A tryptophan on a beta strand anchors this site on the beta subunit of an aromatic-ring-hydroxylating dioxygenase from Actinomycetes. The binder is a nanobody of 117 residues, numbered sequentially along its chain, as is the target. All structures here are computed models, so every effect on binding is a prediction rather than a measurement.

Target sequence: MSRTVAATTTGRVTQAEAQAFLNREAALLDDGRHEEWLALFAHDGVFWVPSNEADYNPAQRVSIVYEDRVKLADRVARLGLGRAVQENPSRTMHVISNVTVSDRPGSDAPPETVEILANLVLFEVHGARSSQHAARCRYLLRREDDHWRIVLRKLMFLDNDQYAPNLAFLF

Starting nanobody: QVQLVESGGGLVQSGDSLRLSCTASGRDVDIVAMGWYRQAPGKRRELVADILIGRFTDYADSVKGRFTISRDNTKDTVYLQMNSLKPEDTAVYYCNAQDRDKNLAYWGKGTQVTVSS

Co-folded model of the target and the binder:
């Protein structure tokens, strides 16, 4: 039973806790446990993948620019249906490295959040094709009861001037 | 179509300040993110600062503490206050806006900022 007083913590995430959180998220995504992955998000959490060059290649309009909790839940539900009927889903490996815990997020970050920076290399196999994508990651987490919840998950792909991410693997 | 109009660029001396502004105009869109990118000669376009839904800001390491991004949601206008300018800040600055529902990004034509020593 959770403590009745555990509202917002002002404590800091340790390096070990940050690595454990990101490793767990990667495992959930790579194992296709998307409902559990969605549960990592706060009710006001946002997943954001900024695009730098979408206008010079307008035929590639599959990139994600913003998803709130409602849109994320819908995407997770659609992936669950696609996995049930799809014959050849993508397989992924999220490799997380260079994890840095920041005590001072940007001046207008929510005051009860902690910031984690990391690098991501995402390996994807779909059919006979494989690909790799690298991103700089920014996470803002908030302690809710006894759990860390994602308020912001931002992925800045290294080669975003030539790449429109496939929605099926960008979780 | 959505058009982005930048203003506020120019030639200044090292240590000076400039304020860039960018207004998005056009058909009904739901602009959830706006930001500034810059491109110096011979370099790739890089993020300077962005702001998501008026709530989350992010900055390139090279401008943290000197530049401030803000947004007036009533006018779909984003501002970049650039203080303590350095010659290394010389570039064309491009406004960017991202539409929630169309999954599209829009770009302005750019405004030149030149910082002399």
């Amino acid at each position: 039973m959770s403590r009745t007083v555990a509202a917002t913590t002002t404590g800091r995430v340790t390096q070990a806790e940050a690595q454990a959180f990101l490793n767990r998220e990667a495992a959930l995504l790579d194992d296709g446990r998307h409902e559990e992955w969605l549960a990592l998000f706060a009710h006001d959490g946002v997943f954001w993948v900024p695009s730098n060059e979408a206008d010079y290649n307008p035929a590639q309009r599959v990139s994600i620019v913003y998803e709130d909790r409602v849109k994320l839940a819908d995407r997770v539900a659609r992936l669950g249906l696609g996995r049930a009927v799809q014959e050849n889903p993508s397989r992924t490996m999220h490799v997380i490295s260079n994890v840095t815990v920041s005590d001072r997020p940007g001046s207008d970050a929510p005051p009860e959040t902690v910031e984690i920076l990391a690098n991501l290399v995402l390996f994807e196999v779909h059919g006979a094709r494989s690909s790799q994508h690298a991103a700089r990651c920014r996470y803002l987490l908030r302690r809710e009861d006894d759990h860390w919840r994602i308020v912001l998950r931002k992925l800045m792909f290294l080669d975003n001037d030539q790449y429109a991410p496939n929605l099926a693997f960008l979780f | 179509q959505v058009q982005l109009v930048e203003s506020g660029g120019g030639l200044v001396q090292s240590g000076d300040s400039l304020r860039l502004s960018c207004t998005a105009s056009g058909r009904d869109v739901d602009i959830v993110a706006m930001g500034w990118y810059r491109q110096a000669p011979g370099k790739r376009r890089e993020l300077v600062a962005d702001i998501l839904i008026g709530r989350f800001t992010d900055y390139a390491d090279s401008v943290k503490g000197r530049f401030t991004i803000s947004r007036d949601n009533t006018k779909d206008t984003v501002y970049l206050q650039m203080n303590s300018l350095k010659p290394e800040d010389t570039a064309v600055y491009y406004c960017n806006a991202q539409d929630r529902d169309k999954n599209l990004a829009y770009w302005g034509k750019g405004t030149q900022v030149t910082v002399s020593s």

The tryptophan is the target's Trp48, and the nanobody surrounds it with Ala33, Asp50, Leu52 and Gln98. Nearby, the target presents a second aromatic ring, Tyr66, and the positive charge of Lys154. Each mutant is compared with its parent, the best design so far.

Binder Gln98, in CDR3, forms a hydrogen bond with the target's Trp48, and Q98D replaces it with aspartate. What Q98D does to predicted binding is weaken it greatly. The mutant has no reliable pose from which to read new contacts. Aspartate is a carbon shorter and may fail to reach the tryptophan.

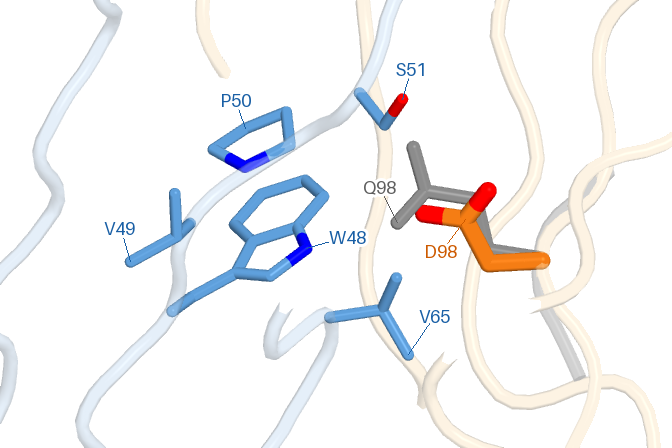
Q98D beside target Trp48, Pro50 and Ser51, with the old side chain in gray, the new one in orange and target residues in blue. These views use one predicted model apiece and draw its polar contacts as dashes; the text follows the consensus of the predictions, so the two can differ.

N103D puts a charge on a CDR3 asparagine that only grazes the target from Arg61 to Ile64. Engineered into the parent, it is predicted to loosen binding severely. The docking becomes uncertain, which such light contacts do little to explain.

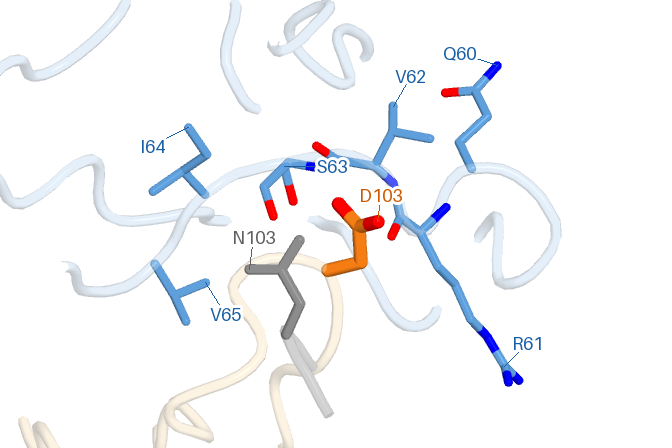
N103D alongside target residues Arg61 to Ile64.

K102G removes the side chain of a CDR3 lysine that has no lasting contact with the target. The mutant's modelled grip is far looser than before, and its position is ill defined. Contacts offer no explanation, although glycine's flexibility could unsettle the loop.

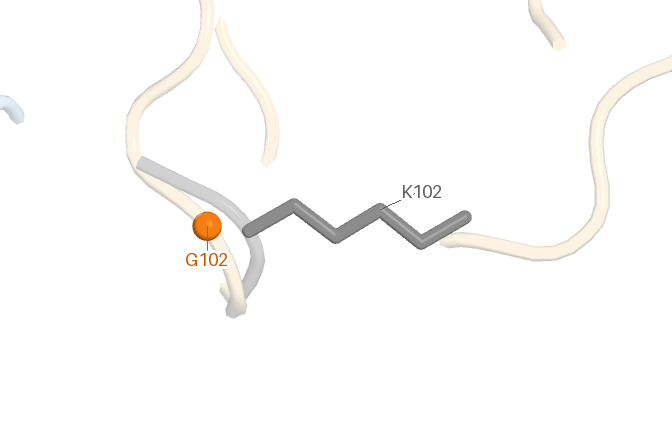
K102G, with no target residue close enough to be drawn.

In CDR1, Val32 rests against the target's Tyr66, and V32L lengthens it by a carbon. The change badly compromises predicted affinity, leaving no dependable pose. Both residues are hydrophobic, so shape is the likely cause: leucine may crowd a space that compact valine fits.

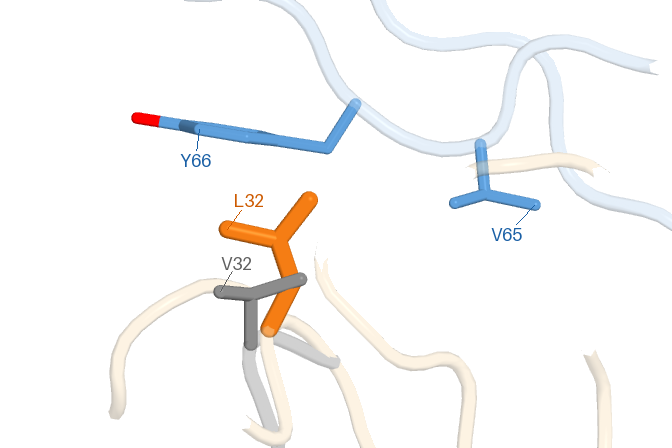
V32L next to target Val65 and Tyr66.

Phe56, in CDR2, nestles among the target's Pro110, Leu140, Val151 and Leu152. F56Y adds a hydroxyl to its ring. With F56Y applied, binding is expected to be much reduced. The complex cannot be modelled with confidence, perhaps because this nonpolar patch offers neither room nor a partner for the hydroxyl.

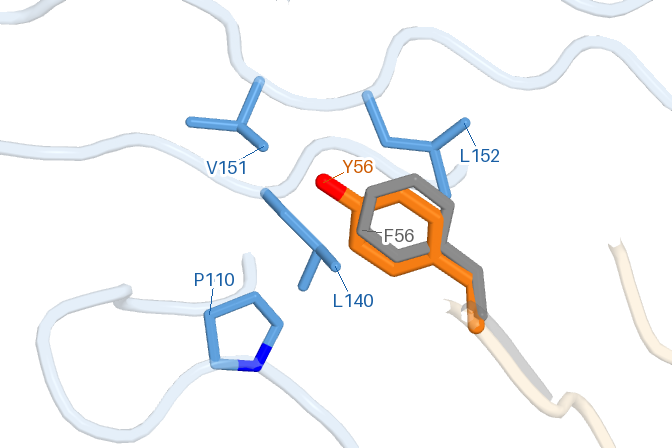
F56Y among target Pro110, Leu140, Val151 and Leu152.

D58I makes a hydrophobic residue of a CDR2 aspartate that lies against the target's Arg138 and forms a salt bridge with its Lys154. The binder carrying D58I underperforms the parent by a wide margin in predicted binding, with no clear placement. Isoleucine cannot pair with lysine and presumably suits these positive surroundings poorly.

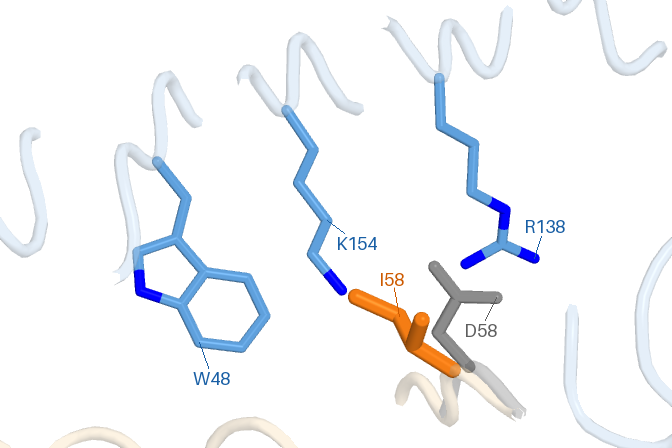
D58I near target Trp48, Arg138 and Lys154.

Arg100, in CDR3, leans on the target's Tyr66, and R100S trims it to serine. What R100S does to predicted binding is strengthen it. Serine still touches Tyr66, and the binder's Gln98 gains packing against the target's Pro50. Shedding a long, charged side chain may let the loop settle closer. This mutant becomes the parent.

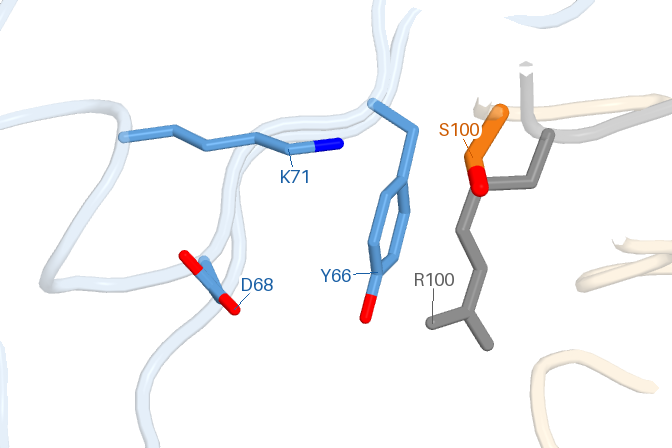
R100S with target Tyr66, Asp68 and Lys71.

In this parent, Gln98 hydrogen-bonds to the target's Trp48 and to the backbone of Ser51, and packs against Pro50 and Ile64. Q98D now shortens it in this setting. The change loosens modelled binding drastically, again without a settled pose. The agreement between two backgrounds suggests that glutamine's reach and neutral amide matter. That amide can donate hydrogen bonds, which a carboxylate cannot.

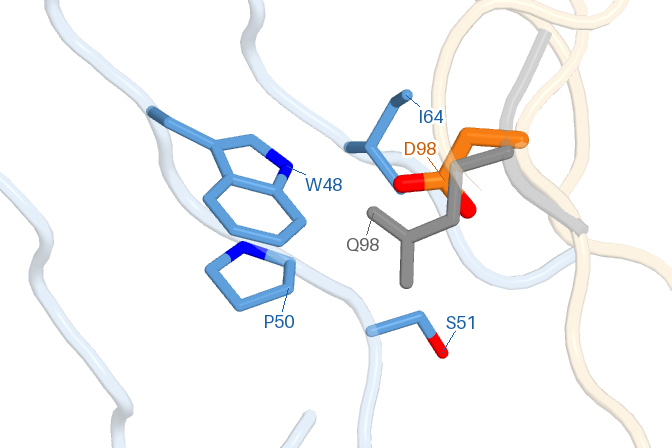
Q98D among target Trp48, Pro50, Ser51 and Ile64.

F56L exchanges the ring lying on the target's Pro110, Leu140, Val151 and Leu152 for a smaller aliphatic group. The mutant's predicted grip is much looser than the parent's, and its orientation is in doubt. Hydrophobicity alone appears insufficient, as leucine probably covers less of the patch than a flat ring does.

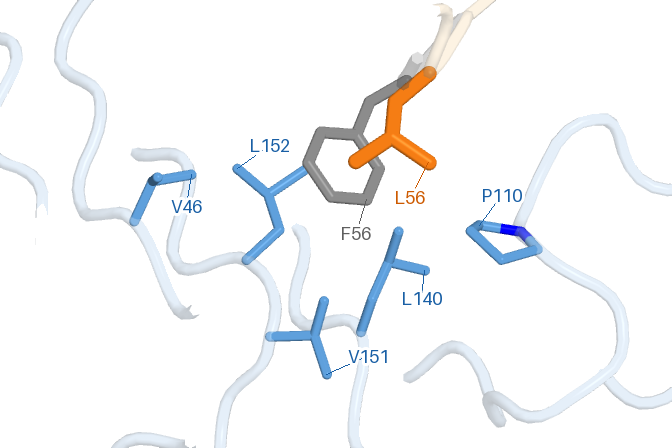
F56L facing target Val46, Pro110, Leu140, Val151 and Leu152.

Asp99, in CDR3, just brushes the target's Ile64, and D99G removes its side chain. The change sharply compromises computed affinity, and no trustworthy complex emerges. So faint a contact cannot readily account for this. As at position 102, glycine may leave the loop too mobile.

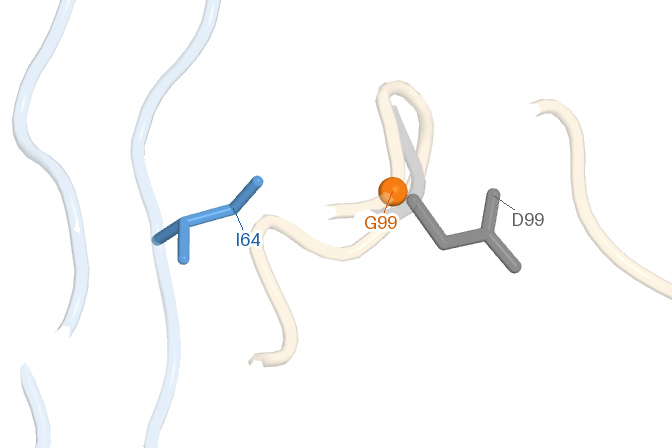
D99G near target Ile64.

F56W places a double ring where binder Phe56 meets the target's Pro110, Leu140, Val151 and Leu152. With F56W applied, predicted binding is greatly reduced and the pose is unreliable. Tryptophan may simply be too large. Taken with tyrosine and leucine, it suggests a patch closely matched to phenylalanine's size and shape.

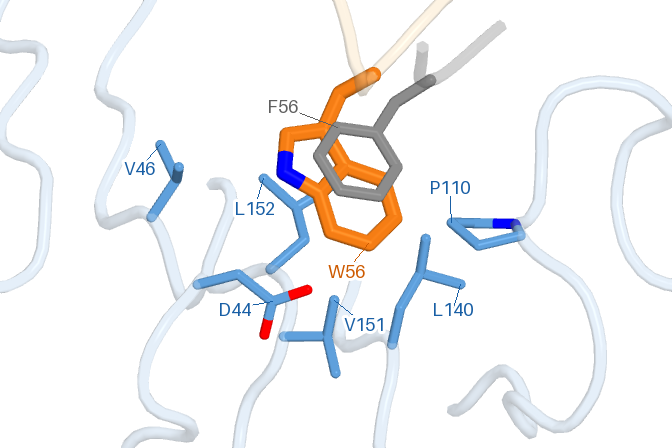
F56W with target Val46, Pro110, Leu140, Val151 and Leu152.

In the current parent, Asn103 makes a backbone-to-backbone hydrogen bond with the target's Ile64. N103V gives it a branched, nonpolar side chain. This mutant falls far short of the parent in modelled binding and finds no convincing position. Valine keeps the backbone atoms, so the effect is probably indirect. Since aspartate also fares poorly, asparagine's amide may help to shape the loop.

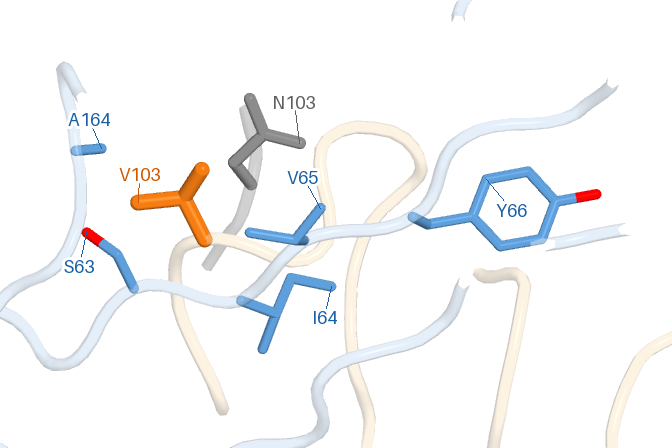
N103V beside target Ser63, Ile64, Val65 and Tyr66.

S100Y puts an aromatic ring on the CDR3 position where serine touches the target's Tyr66. What S100Y does to predicted binding is weaken it markedly. Two tyrosines can stack, but no credible pose shows them doing so. Space seems limited here: small serine does best, flexible arginine is accommodated, and a rigid ring does worst.

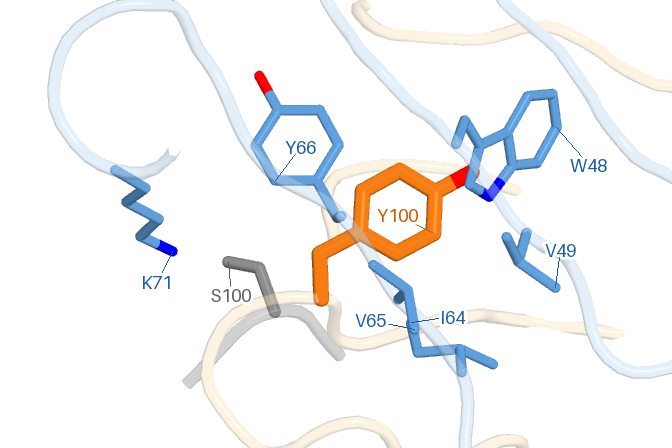
S100Y near target Trp48, Ile64, Tyr66 and Lys71.

Leu104, in CDR3, packs against Arg61 in a target loop, and L104F enlarges it. Engineered into the parent, the change is expected to loosen binding a great deal, and the arrangement becomes uncertain. Aromatic rings often pair well with arginine, but here the added bulk may disturb the fit between the loops.

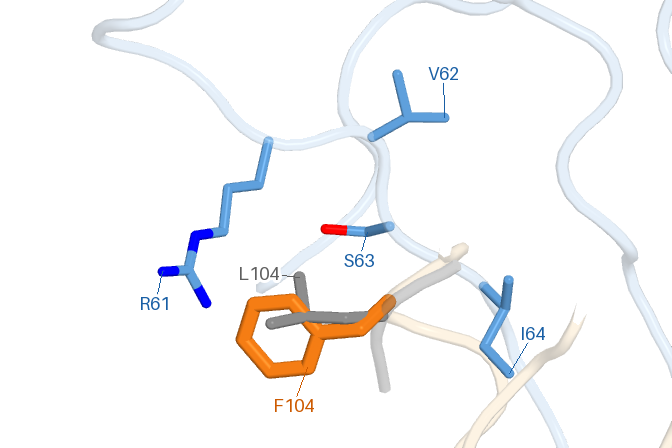
L104F alongside target residues Arg61 to Ile64.

Arg55, in CDR2, forms a salt bridge with the target's Asp44 while lying close to the like charge of its Arg142. R55A removes both attraction and repulsion. The mutant's computed grip is far looser than before, with no well-defined pose. The salt bridge is probably worth more than the repulsion costs.

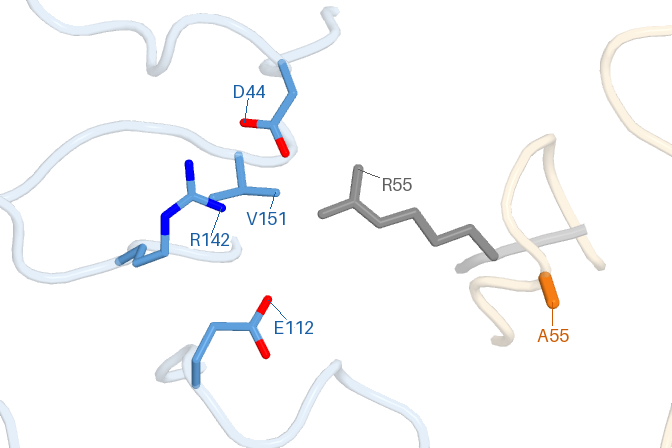
R55A near target Asp44, Glu112 and Arg142.

Ile53, in CDR2, sits against the target's Tyr66. I53L keeps its size but moves the branch one carbon outward. The change boosts predicted affinity. Leucine retains the contact with Tyr66, and the binder's framework residue Arg45 gains a backbone hydrogen bond to the target's Asn52. A small shift in how the nanobody sits could link the two, though the contacts do not establish this. The change is kept.

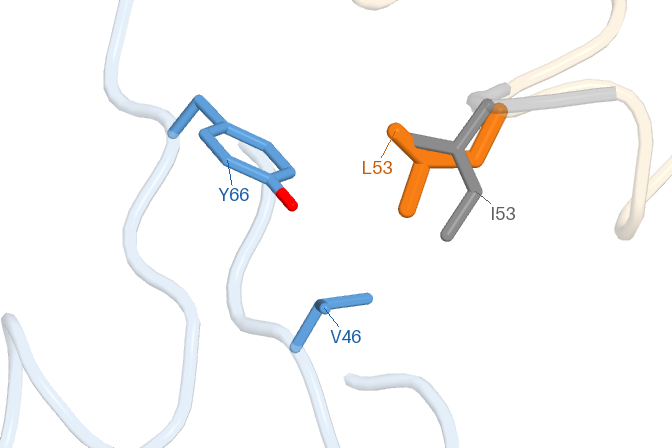
I53L with target Val46 and Tyr66.

The best design overall carries R100S and I53L. It is predicted to bind far better than the starting nanobody, with moderate confidence in its modelled interface.

Final nanobody: QVQLVESGGGLVQSGDSLRLSCTASGRDVDIVAMGWYRQAPGKRRELVADILLGRFTDYADSVKGRFTISRDNTKDTVYLQMNSLKPEDTAVYYCNAQDSDKNLAYWGKGTQVTVSS

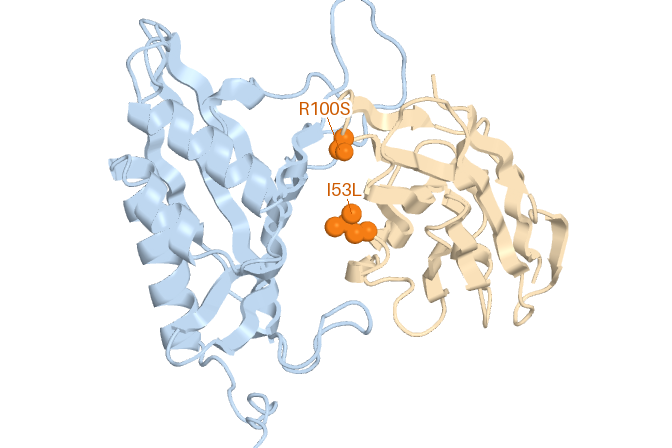
The final complex, with the target in pale blue, the binder in pale orange and the side chains that differ from the start as orange spheres.

For this target, the predictions favor close-fitting side chains around Trp48 and Tyr66. Binder Gln98 supplies a long, neutral amide to Trp48, alongside packing from Ala33, Asp50 and Leu52. Tyr66 is best met by valine at binder position 32, leucine at 53 and a small serine at 100. The nonpolar patch formed by the target's Pro110, Leu140, Val151 and Leu152 prefers phenylalanine at 56 to every alternative tried.

The models also favor keeping the charge pairs, binder Arg55 with target Asp44 and binder Asp58 with target Lys154. Further salt bridges, from binder Asp50 to Lys154 and binder Arg44 to Asp161, persist but are untested, as are the framework contacts with the target's Asn52. In CDR3, asparagine is preferred at 103, where the backbone pairs with the target's Ile64. The predictions argue against extra bulk at 32, 56, 100 and 104, aspartate at 98 or 103, and glycine at 99 or 102, where even side chains that hardly meet the target appear to matter.